Side-chain substitutions in a minibinder against a bacterial truncated hemoglobin

The target was a group 1 truncated hemoglobin from an Oxalobacteraceae bacterium.

Target sequence: MRCFKQTTLRRWGRMLAAVALLAGCAATQSPATLYERLGGLPAITALVDKSVDRHVADPRTHHTFDGINLKALKASIVSQVCNASGGPCKYEGATMIEAHRELAITPLQFDVVIGHIRASLDELHVGAREQQELLQIILPMKPDIVGH

Starting sequence of the 94-residue binder: GEEEREEEFKELKKEFRRQLLIIIRLYLNQEKAKNKGASEEEKKKNKKEYKKEMEKNVDDFIEIKKKEGLIKSDEEVKELFELFEKEFKREFKQ

Structure prediction before any mutation:
Amino acid sequence: MRCFKQTTLRRWGRMLAAVALLAGCAATQSPATLYERLGGLPAITALVDKSVDRHVADPRTHHTFDGINLKALKASIVSQVCNASGGPCKYEGATMIEAHRELAITPLQFDVVIGHIRASLDELHVGAREQQELLQIILPMKPDIVGH
Amino acid sequence: GEEEREEEFKELKKEFRRQLLIIIRLYLNQEKAKNKGASEEEKKKNKKEYKKEMEKNVDDFIEIKKKEGLIKSDEEVKELFELFEKEFKREFKQ
């Protein structure tokens, strides 16, 4: 009788502890996405706006942007960053290879663009963690952008 | 001289072609998204609308370059629109 009661209580205690452990794990498993930590679409839009303005102002990159409707360019980049950072946007555009085919982007031009992005992130006071995470998404694109 | 002018316009056409490729591909991406589930009539309408928007971008480029003194004749304008038509057909065919 005593063994049966103890066995039953220990099984119930393990079930309750297992439920508490699962609840604790669920509470810690869903950190905010990079999209959310950047500040969502308003923050991404501001970042893209400042970065493209730097591209246009820089003699090393501006020649590709004279006369272009920058609104469409900015919207495309916003959608891509939103999607890549875990946001709700869909990017259904061309691959980086196809988007940059015949544009003859150089390694220097890519690196200048990265510099503009870093400067924009700093100006907007984006945290070091979020800056690094965003750059880790963008930097691997280099082989698909350069030299095509 | 005439040789110097021909080289200037040749470089302008290269710049224009790069910008055309960027713009056309941006609008192809938007058209693809808009055409999801669209009828063939809607797809034809969307292509026409996007071409019209691109023609507006070509007009804006020409106006800017005229003000800069880089486009000086109606024949040069005609050449840029012919280049647009060529690149539009090529990119939208794929």

All structures and changes in binding described here were predicted by computation, and none was measured.

The first mutant changed the binder's leucine 20 to alanine, a large predicted gain for binding. Neither side chain at this position in helix 1 kept a steady contact with the target, and the differences lay elsewhere. The binder's Gln19 acquired a hydrogen bond to the backbone of target Thr64, while Phe61 and Ile64 in binder helix 2 came to rest against target Asp66. The smaller side chain may have let the helices settle more closely against the target, an indirect effect. This mutant became the incumbent, the best design so far and the basis for further substitutions.

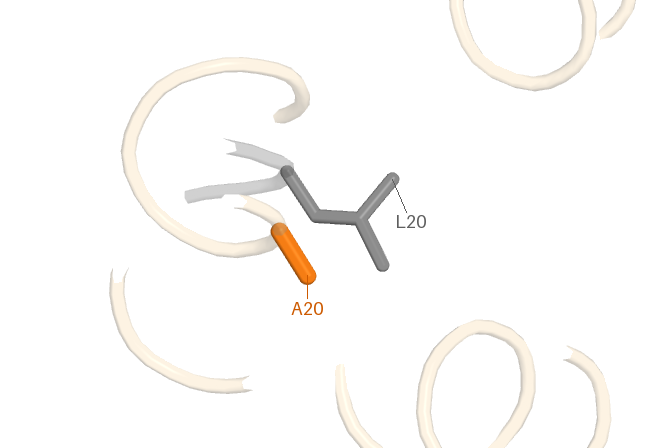
Leucine 20 to alanine, with no target residue near enough to draw; close-ups show old side chains in gray, new ones in orange and target residues in blue. Each close-up shows one of several predicted models, with close polar atoms joined by dashes; a bond that most other predictions lack is treated as absent in the text.

With arginine 17 to lysine, arginine 18 to asparagine and asparagine 29 to serine, all in helix 1, the binder's engagement with the target was predicted to be impaired. Arg17 had formed a salt bridge with target Glu102, which lysine only grazed. Asn18 kept the arginine's packing against target Leu103 and added a hydrogen bond to its backbone. Asn29 had lain against target Gly93 and bonded to the backbone of Ala94, whereas serine scarcely reached Gly93. The shorter side chains at 17 and 29 plausibly cost more than Asn18 returned, though their shares could not be separated. The incumbent was retained.

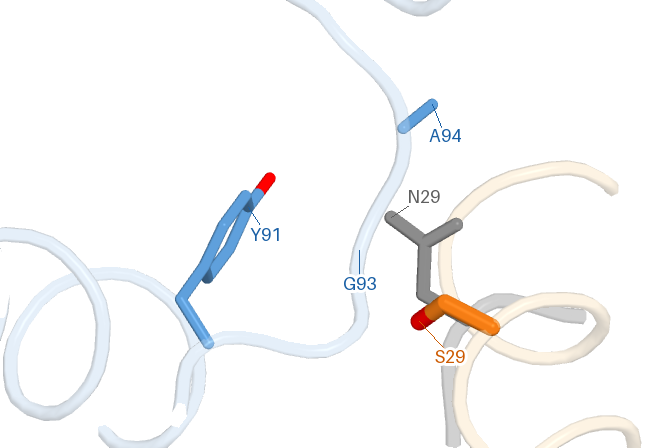
Asparagine 29 to serine, with target Tyr91, Gly93 and Ala94.

In the model, aspartate 60 to tryptophan appeared to leave the binder much worse at binding the target. The aspartate, in helix 2, had only brushed target Gly67. The tryptophan lay instead against target Tyr35, Gly40 and Pro42, outside the original site, and the binder's Asn57 lost its hydrogen bond to the backbone of target Asn69. Such different partners suggested that the binder had shifted, perhaps because the bulky indole fitted poorly beside the Gly67 loop. The substitution was discarded.

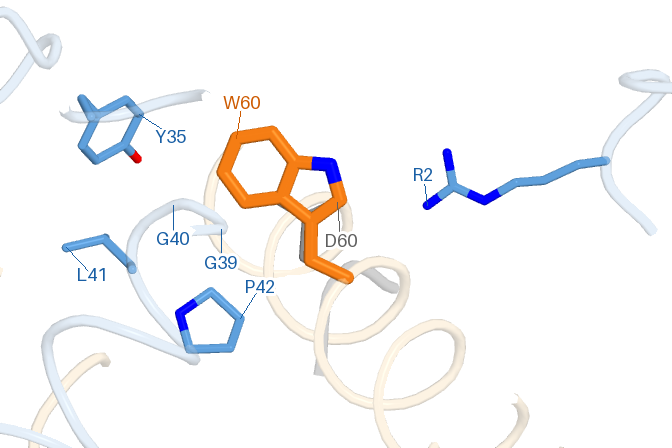
Aspartate 60 to tryptophan, with the old binder laid onto the new pose and target residues including Tyr35, Gly40 and Pro42.

Glutamine 19 to asparagine was a computed gain for binding. From helix 1, the glutamine had packed against target Thr64 and hydrogen-bonded to the backbone of Thr64 and Asp66. Asparagine, shorter by a methylene group, bonded to the backbone of His63 and Asp66 instead. The binder's Asn57 also switched its backbone partner from target Asn69 to Gly67, and its Leu26 lost contact with target Ala72. An amide suits exposed backbone because it can both donate and accept hydrogen bonds, and the shorter one may have fitted with less strain or less loss of flexibility. This mutant became the incumbent.

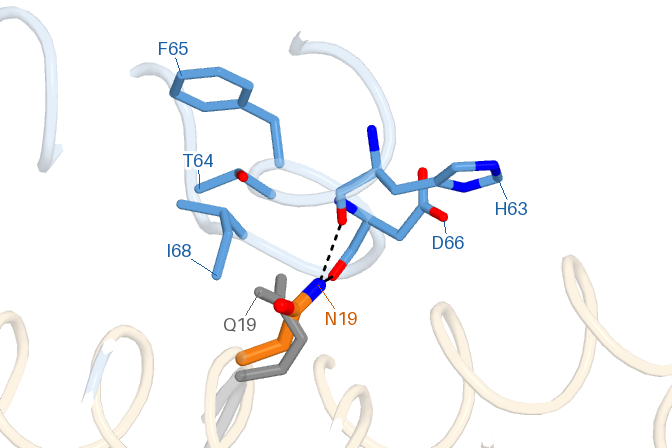
Glutamine 19 to asparagine, with target His63, Thr64, Phe65, Asp66 and Ile68.

When the binder took on asparagine 19 to leucine, its modelled engagement with the target was severely impaired. Leucine packed against target Ile68 but could not replace the hydrogen bonds to the backbone of His63 and Asp66. Elsewhere, the binder's Ile23 lost its contact with Ile68, and its Lys65 lost a hydrogen bond to His63. Since leucine is close to asparagine in size and shape, the likely fault was placing hydrocarbon against backbone groups that needed a polar partner. Asn19 stayed.

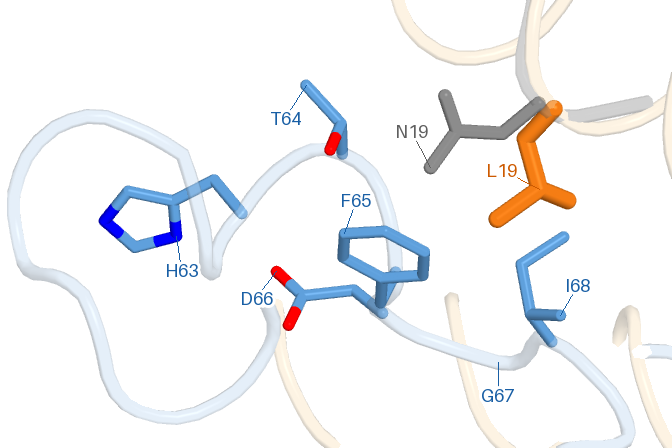
Asparagine 19 to leucine, with the target segment from His63 to Ile68.

Together, glutamate 15 to serine, leucine 21 to isoleucine and phenylalanine 61 to leucine appeared to leave the modelled binder no better or worse at binding. Glu15, in helix 1, had rested on target His63 while holding its negative charge near target Asp66, and serine gave up both the contact and the possible repulsion. Ile21 still packed against target Leu103, and Leu61 against Asp66. Those hydrophobic positions seemed to tolerate similar side chains, although opposing effects could have cancelled. The incumbent stood.

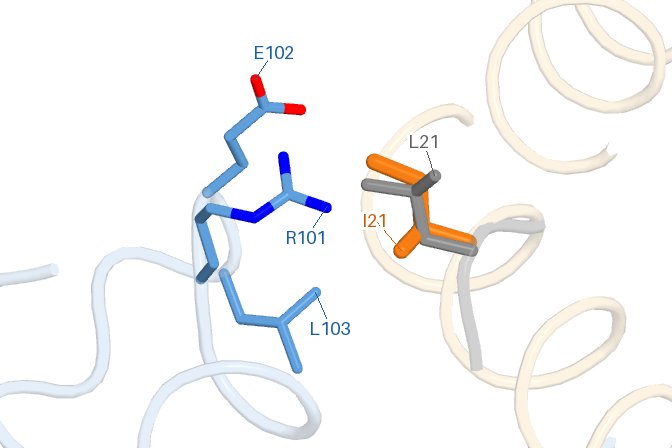
Leucine 21 to isoleucine, with target Arg101, Glu102 and Leu103.

The combination of glutamate 15 to leucine, asparagine 57 to serine and aspartate 60 to arginine was predicted to be binding-neutral. Leu15 removed the charge near target Asp66 but made only glancing contact with His63. In helix 2, Ser57 kept the hydrogen bond to the backbone of target Gly67, and the long Arg60 reached that backbone too. The binder's Asn19 added a bond to the backbone of target Thr64, and its Leu26 returned to target Ala72. Why these additions brought no net advantage was not evident from the contacts, and the substitutions were not kept.

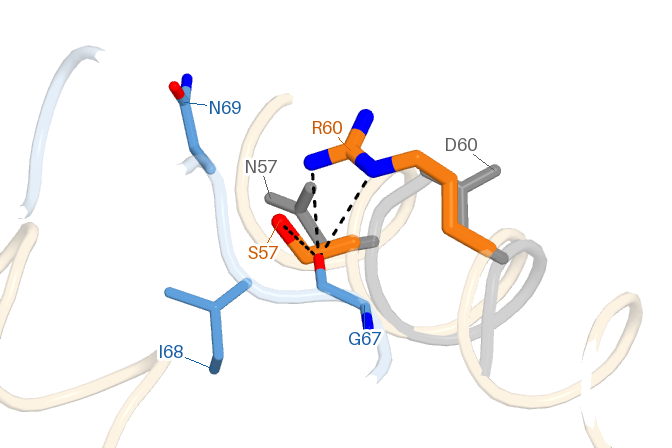
Asparagine 57 to serine and aspartate 60 to arginine, with target Gly67, Ile68 and Asn69.

With alanine 33 to proline, leucine 70 to isoleucine and serine 73 to threonine, the binder's engagement with the target was expected to be preserved. Positions 70 and 73, in a binder loop, had no lasting target contact before or after. Ala33 in helix 1 had none either, and proline just grazed target Glu92. Proline usually disturbs a helix, but any such cost did not show in the overall result, possibly because it sat near the end of the helix and at the margin of the interface. The incumbent was unchanged.

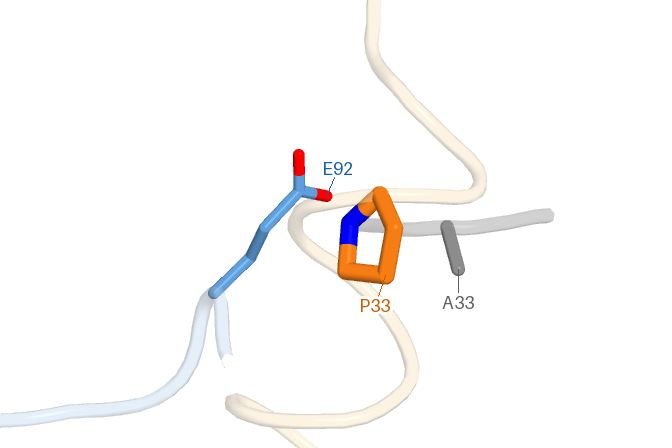
Alanine 33 to proline, with target Glu92.

Isoleucine 22 to valine seemed, in the model, to make the binder neither better nor worse at binding. Both side chains extended from helix 1 to pack against target Ile68 and Leu103. Valine lacks a methylene group but is likewise branched and nonpolar, which was apparently enough to cover this hydrophobic patch. Ile22 was retained.

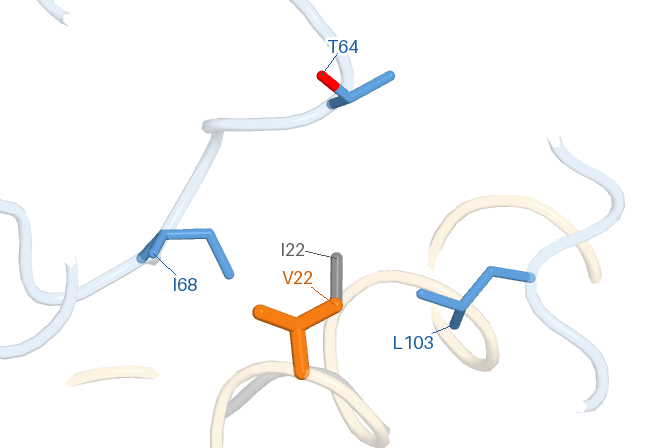
Isoleucine 22 to valine, with target Thr64, Ile68 and Leu103.

Arginine 17 to glutamine, leucine 21 to aspartate and glutamate 91 to threonine together amounted to a large predicted loss for binding. In the incumbent, Arg17 had paired with target Glu102, Leu21 had packed against Leu103, and Glu91 in helix 3 had formed a salt bridge with Arg101. The mutant could not be placed on the target with confidence, so its contacts were unknown. Removing the complementary charges while putting a carboxylate beside a leucine and a glutamate would plausibly undermine this side of the interface, but no single substitution could be blamed. None was carried forward.

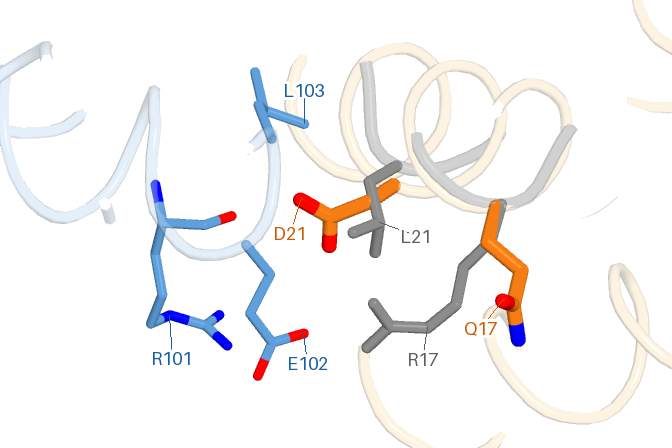
Leucine 21 to aspartate and arginine 17 to glutamine, with the mutant laid onto the earlier design's pose beside target Arg101, Glu102 and Leu103.

On taking glutamate 15 to phenylalanine, asparagine 19 to histidine and isoleucine 64 to leucine, the binder was predicted to engage the target far less well. Phe15 still lay against target His63, and Leu64 against Asp66. His19 kept the hydrogen bond to the backbone of target His63, exchanged the one to Asp66 for one to Thr64, and packed against Thr64, Asp66 and Ile68. The contacts did not readily explain so large a decline. The new rings may have crowded the target segment, or the bond to Asp66 may have mattered especially. The incumbent remained.

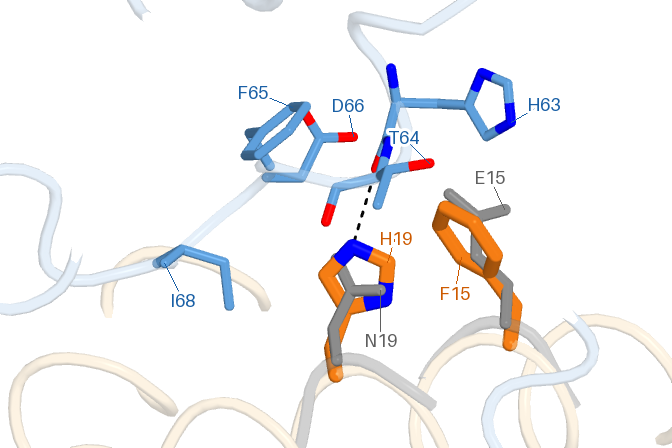
Asparagine 19 to histidine and glutamate 15 to phenylalanine, with target His63, Thr64, Phe65, Asp66 and Ile68.

In the model, glutamate 15 to glutamine, asparagine 29 to aspartate and aspartate 60 to arginine left the binder better at binding the target. Gln15 removed the negative charge near target Asp66 and only lightly touched His63 and Thr64. Asp29 lay against target Gly93, as Asn29 had, by then without its earlier bond to Ala94. Arg60 packed against target Gly67. The binder's Asn57 moved its backbone hydrogen bond from Gly67 back to Asn69 and gained packing on Ile68, while its Leu26 regained target Ala72.

Less acidic character around the Asp66 loop and a closer fit along it may both have helped. However, an uncharged residue 15 and Arg60 had already appeared together in a mutant with no predicted gain, so the credit belonged to the set as a whole. This mutant became the incumbent.

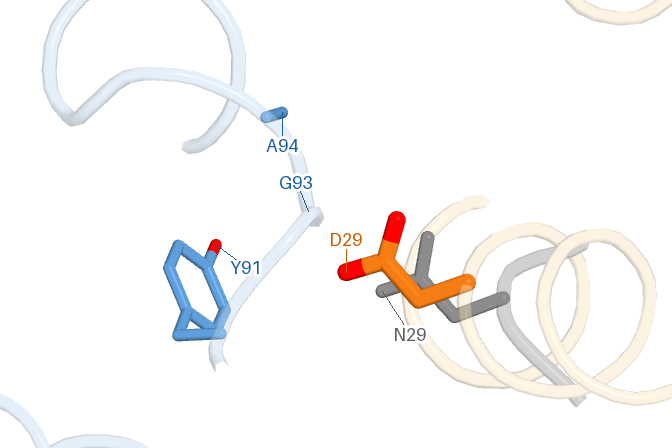
Asparagine 29 to aspartate, with target Tyr91, Gly93 and Ala94.

Glutamate 8 to glutamine was binding-neutral in the prediction. Neither residue, early in helix 1, made steady contact with the target, so the lost charge presumably had little to act on. Glu8 was kept.

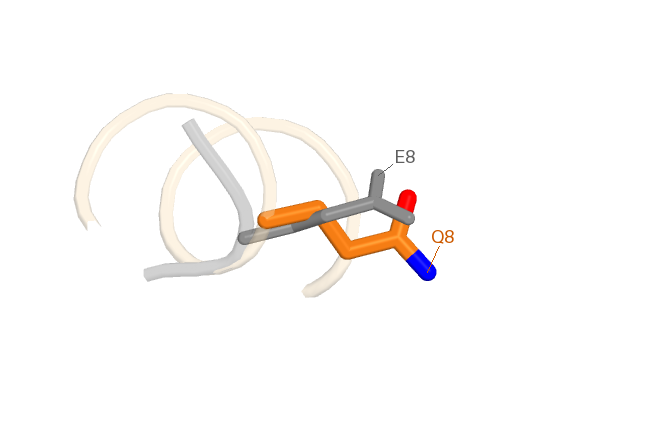
Glutamate 8 to glutamine, with no target residue near enough to draw.

With arginine 60 to tyrosine, the binder's computed engagement with the target was impaired. Tyrosine still packed against target Gly67, and the binder's Gln15 settled onto target His63. However, the binder's Asn57 lost both its packing on target Ile68 and its hydrogen bond to the backbone of Asn69. Tryptophan 60 had cost the same bond, suggesting that a rigid ring here disturbed the neighboring turn of helix 2 in its fit against the loop. Arg60 stayed.

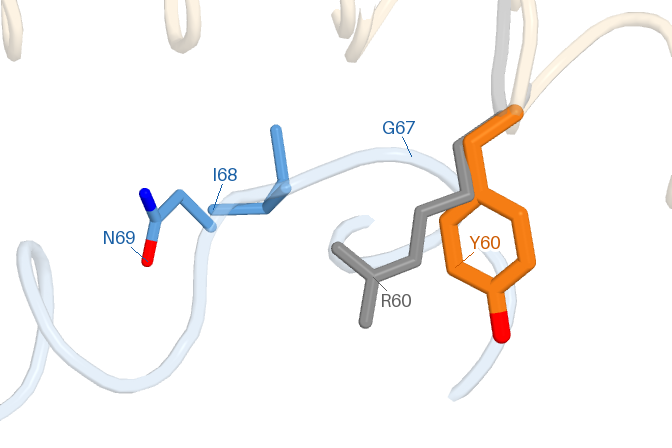
Arginine 60 to tyrosine, with target Gly67, Ile68 and Asn69.

Phenylalanine 9 to tryptophan, lysine 10 to glutamate and asparagine 57 to serine appeared to leave predicted binding about where it was. Positions 9 and 10 in helix 1 had no steady target contact in either form. Asn57 had packed against target Gly67 and Ile68 and bonded to the backbone of Asn69, whereas serine bonded only to the backbone of Gly67. The binder's Arg60 also lost its packing on Gly67. As in the earlier Ser57 mutant, a small polar residue with a backbone partner in this loop seemed sufficient. The incumbent was retained.

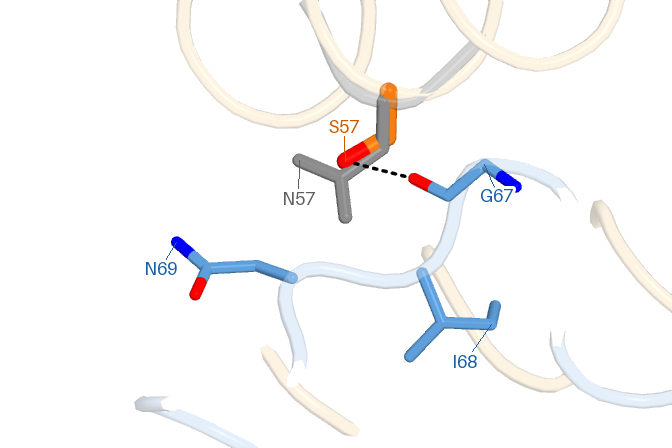
Asparagine 57 to serine, with target Gly67, Ile68 and Asn69.

The best design overall thus carried leucine 20 to alanine, glutamine 19 to asparagine, glutamate 15 to glutamine, asparagine 29 to aspartate and aspartate 60 to arginine. It was predicted to bind far better than the starting design, with a confidently modelled interface.

Its sequence was: GEEEREEEFKELKKQFRRNALIIIRLYLDQEKAKNKGASEEEKKKNKKEYKKEMEKNVDRFIEIKKKEGLIKSDEEVKELFELFEKEFKREFKQ

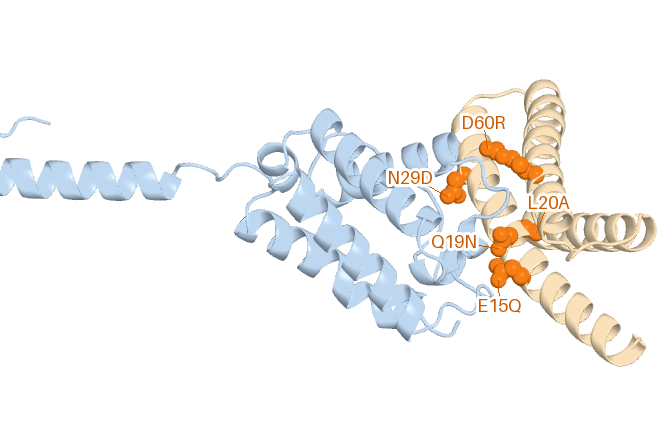
The whole final complex, with the target in pale blue, the binder in pale orange and the side chains that differ from the start as orange spheres.

The predictions favored a binder that met this target's exposed backbone with polar groups and its hydrophobic patches with aliphatic ones. Helix 1 carried much of the interface. Position 19 did best with a short amide bonded to the backbone of target His63 and Asp66, and alanine was preferred to leucine at position 20. Binder Leu21, Ile22, Ile23 and Leu26 covered target Leu103, Ile68, Ala72 and Leu73, with conservative changes tolerated at 21 and 22. Arg25 bonded to the target backbone at Glu98, Ala99 and Arg101, although it was never varied. In helix 2, the favored arrangement was a small polar residue at 57 and arginine at 60 along the Gly67 to Asn69 loop, with hydrophobic residues at 61 and 64 against target Asp66.

Complementary charges surrounded these contacts: binder Arg17 and Arg90 with target Glu102, Glu91 with Arg101, Lys65 with Asp66, and Lys36 with Glu92. Gln15 and Asp29 were favored only as part of a set with Arg60. The predictions argued against leucine at 19 and aromatic rings at 60. On the less specific evidence of combined substitutions, they also argued against histidine at 19, serine at 29, an acid at 21, and giving up the salt bridges to target Arg101 and Glu102.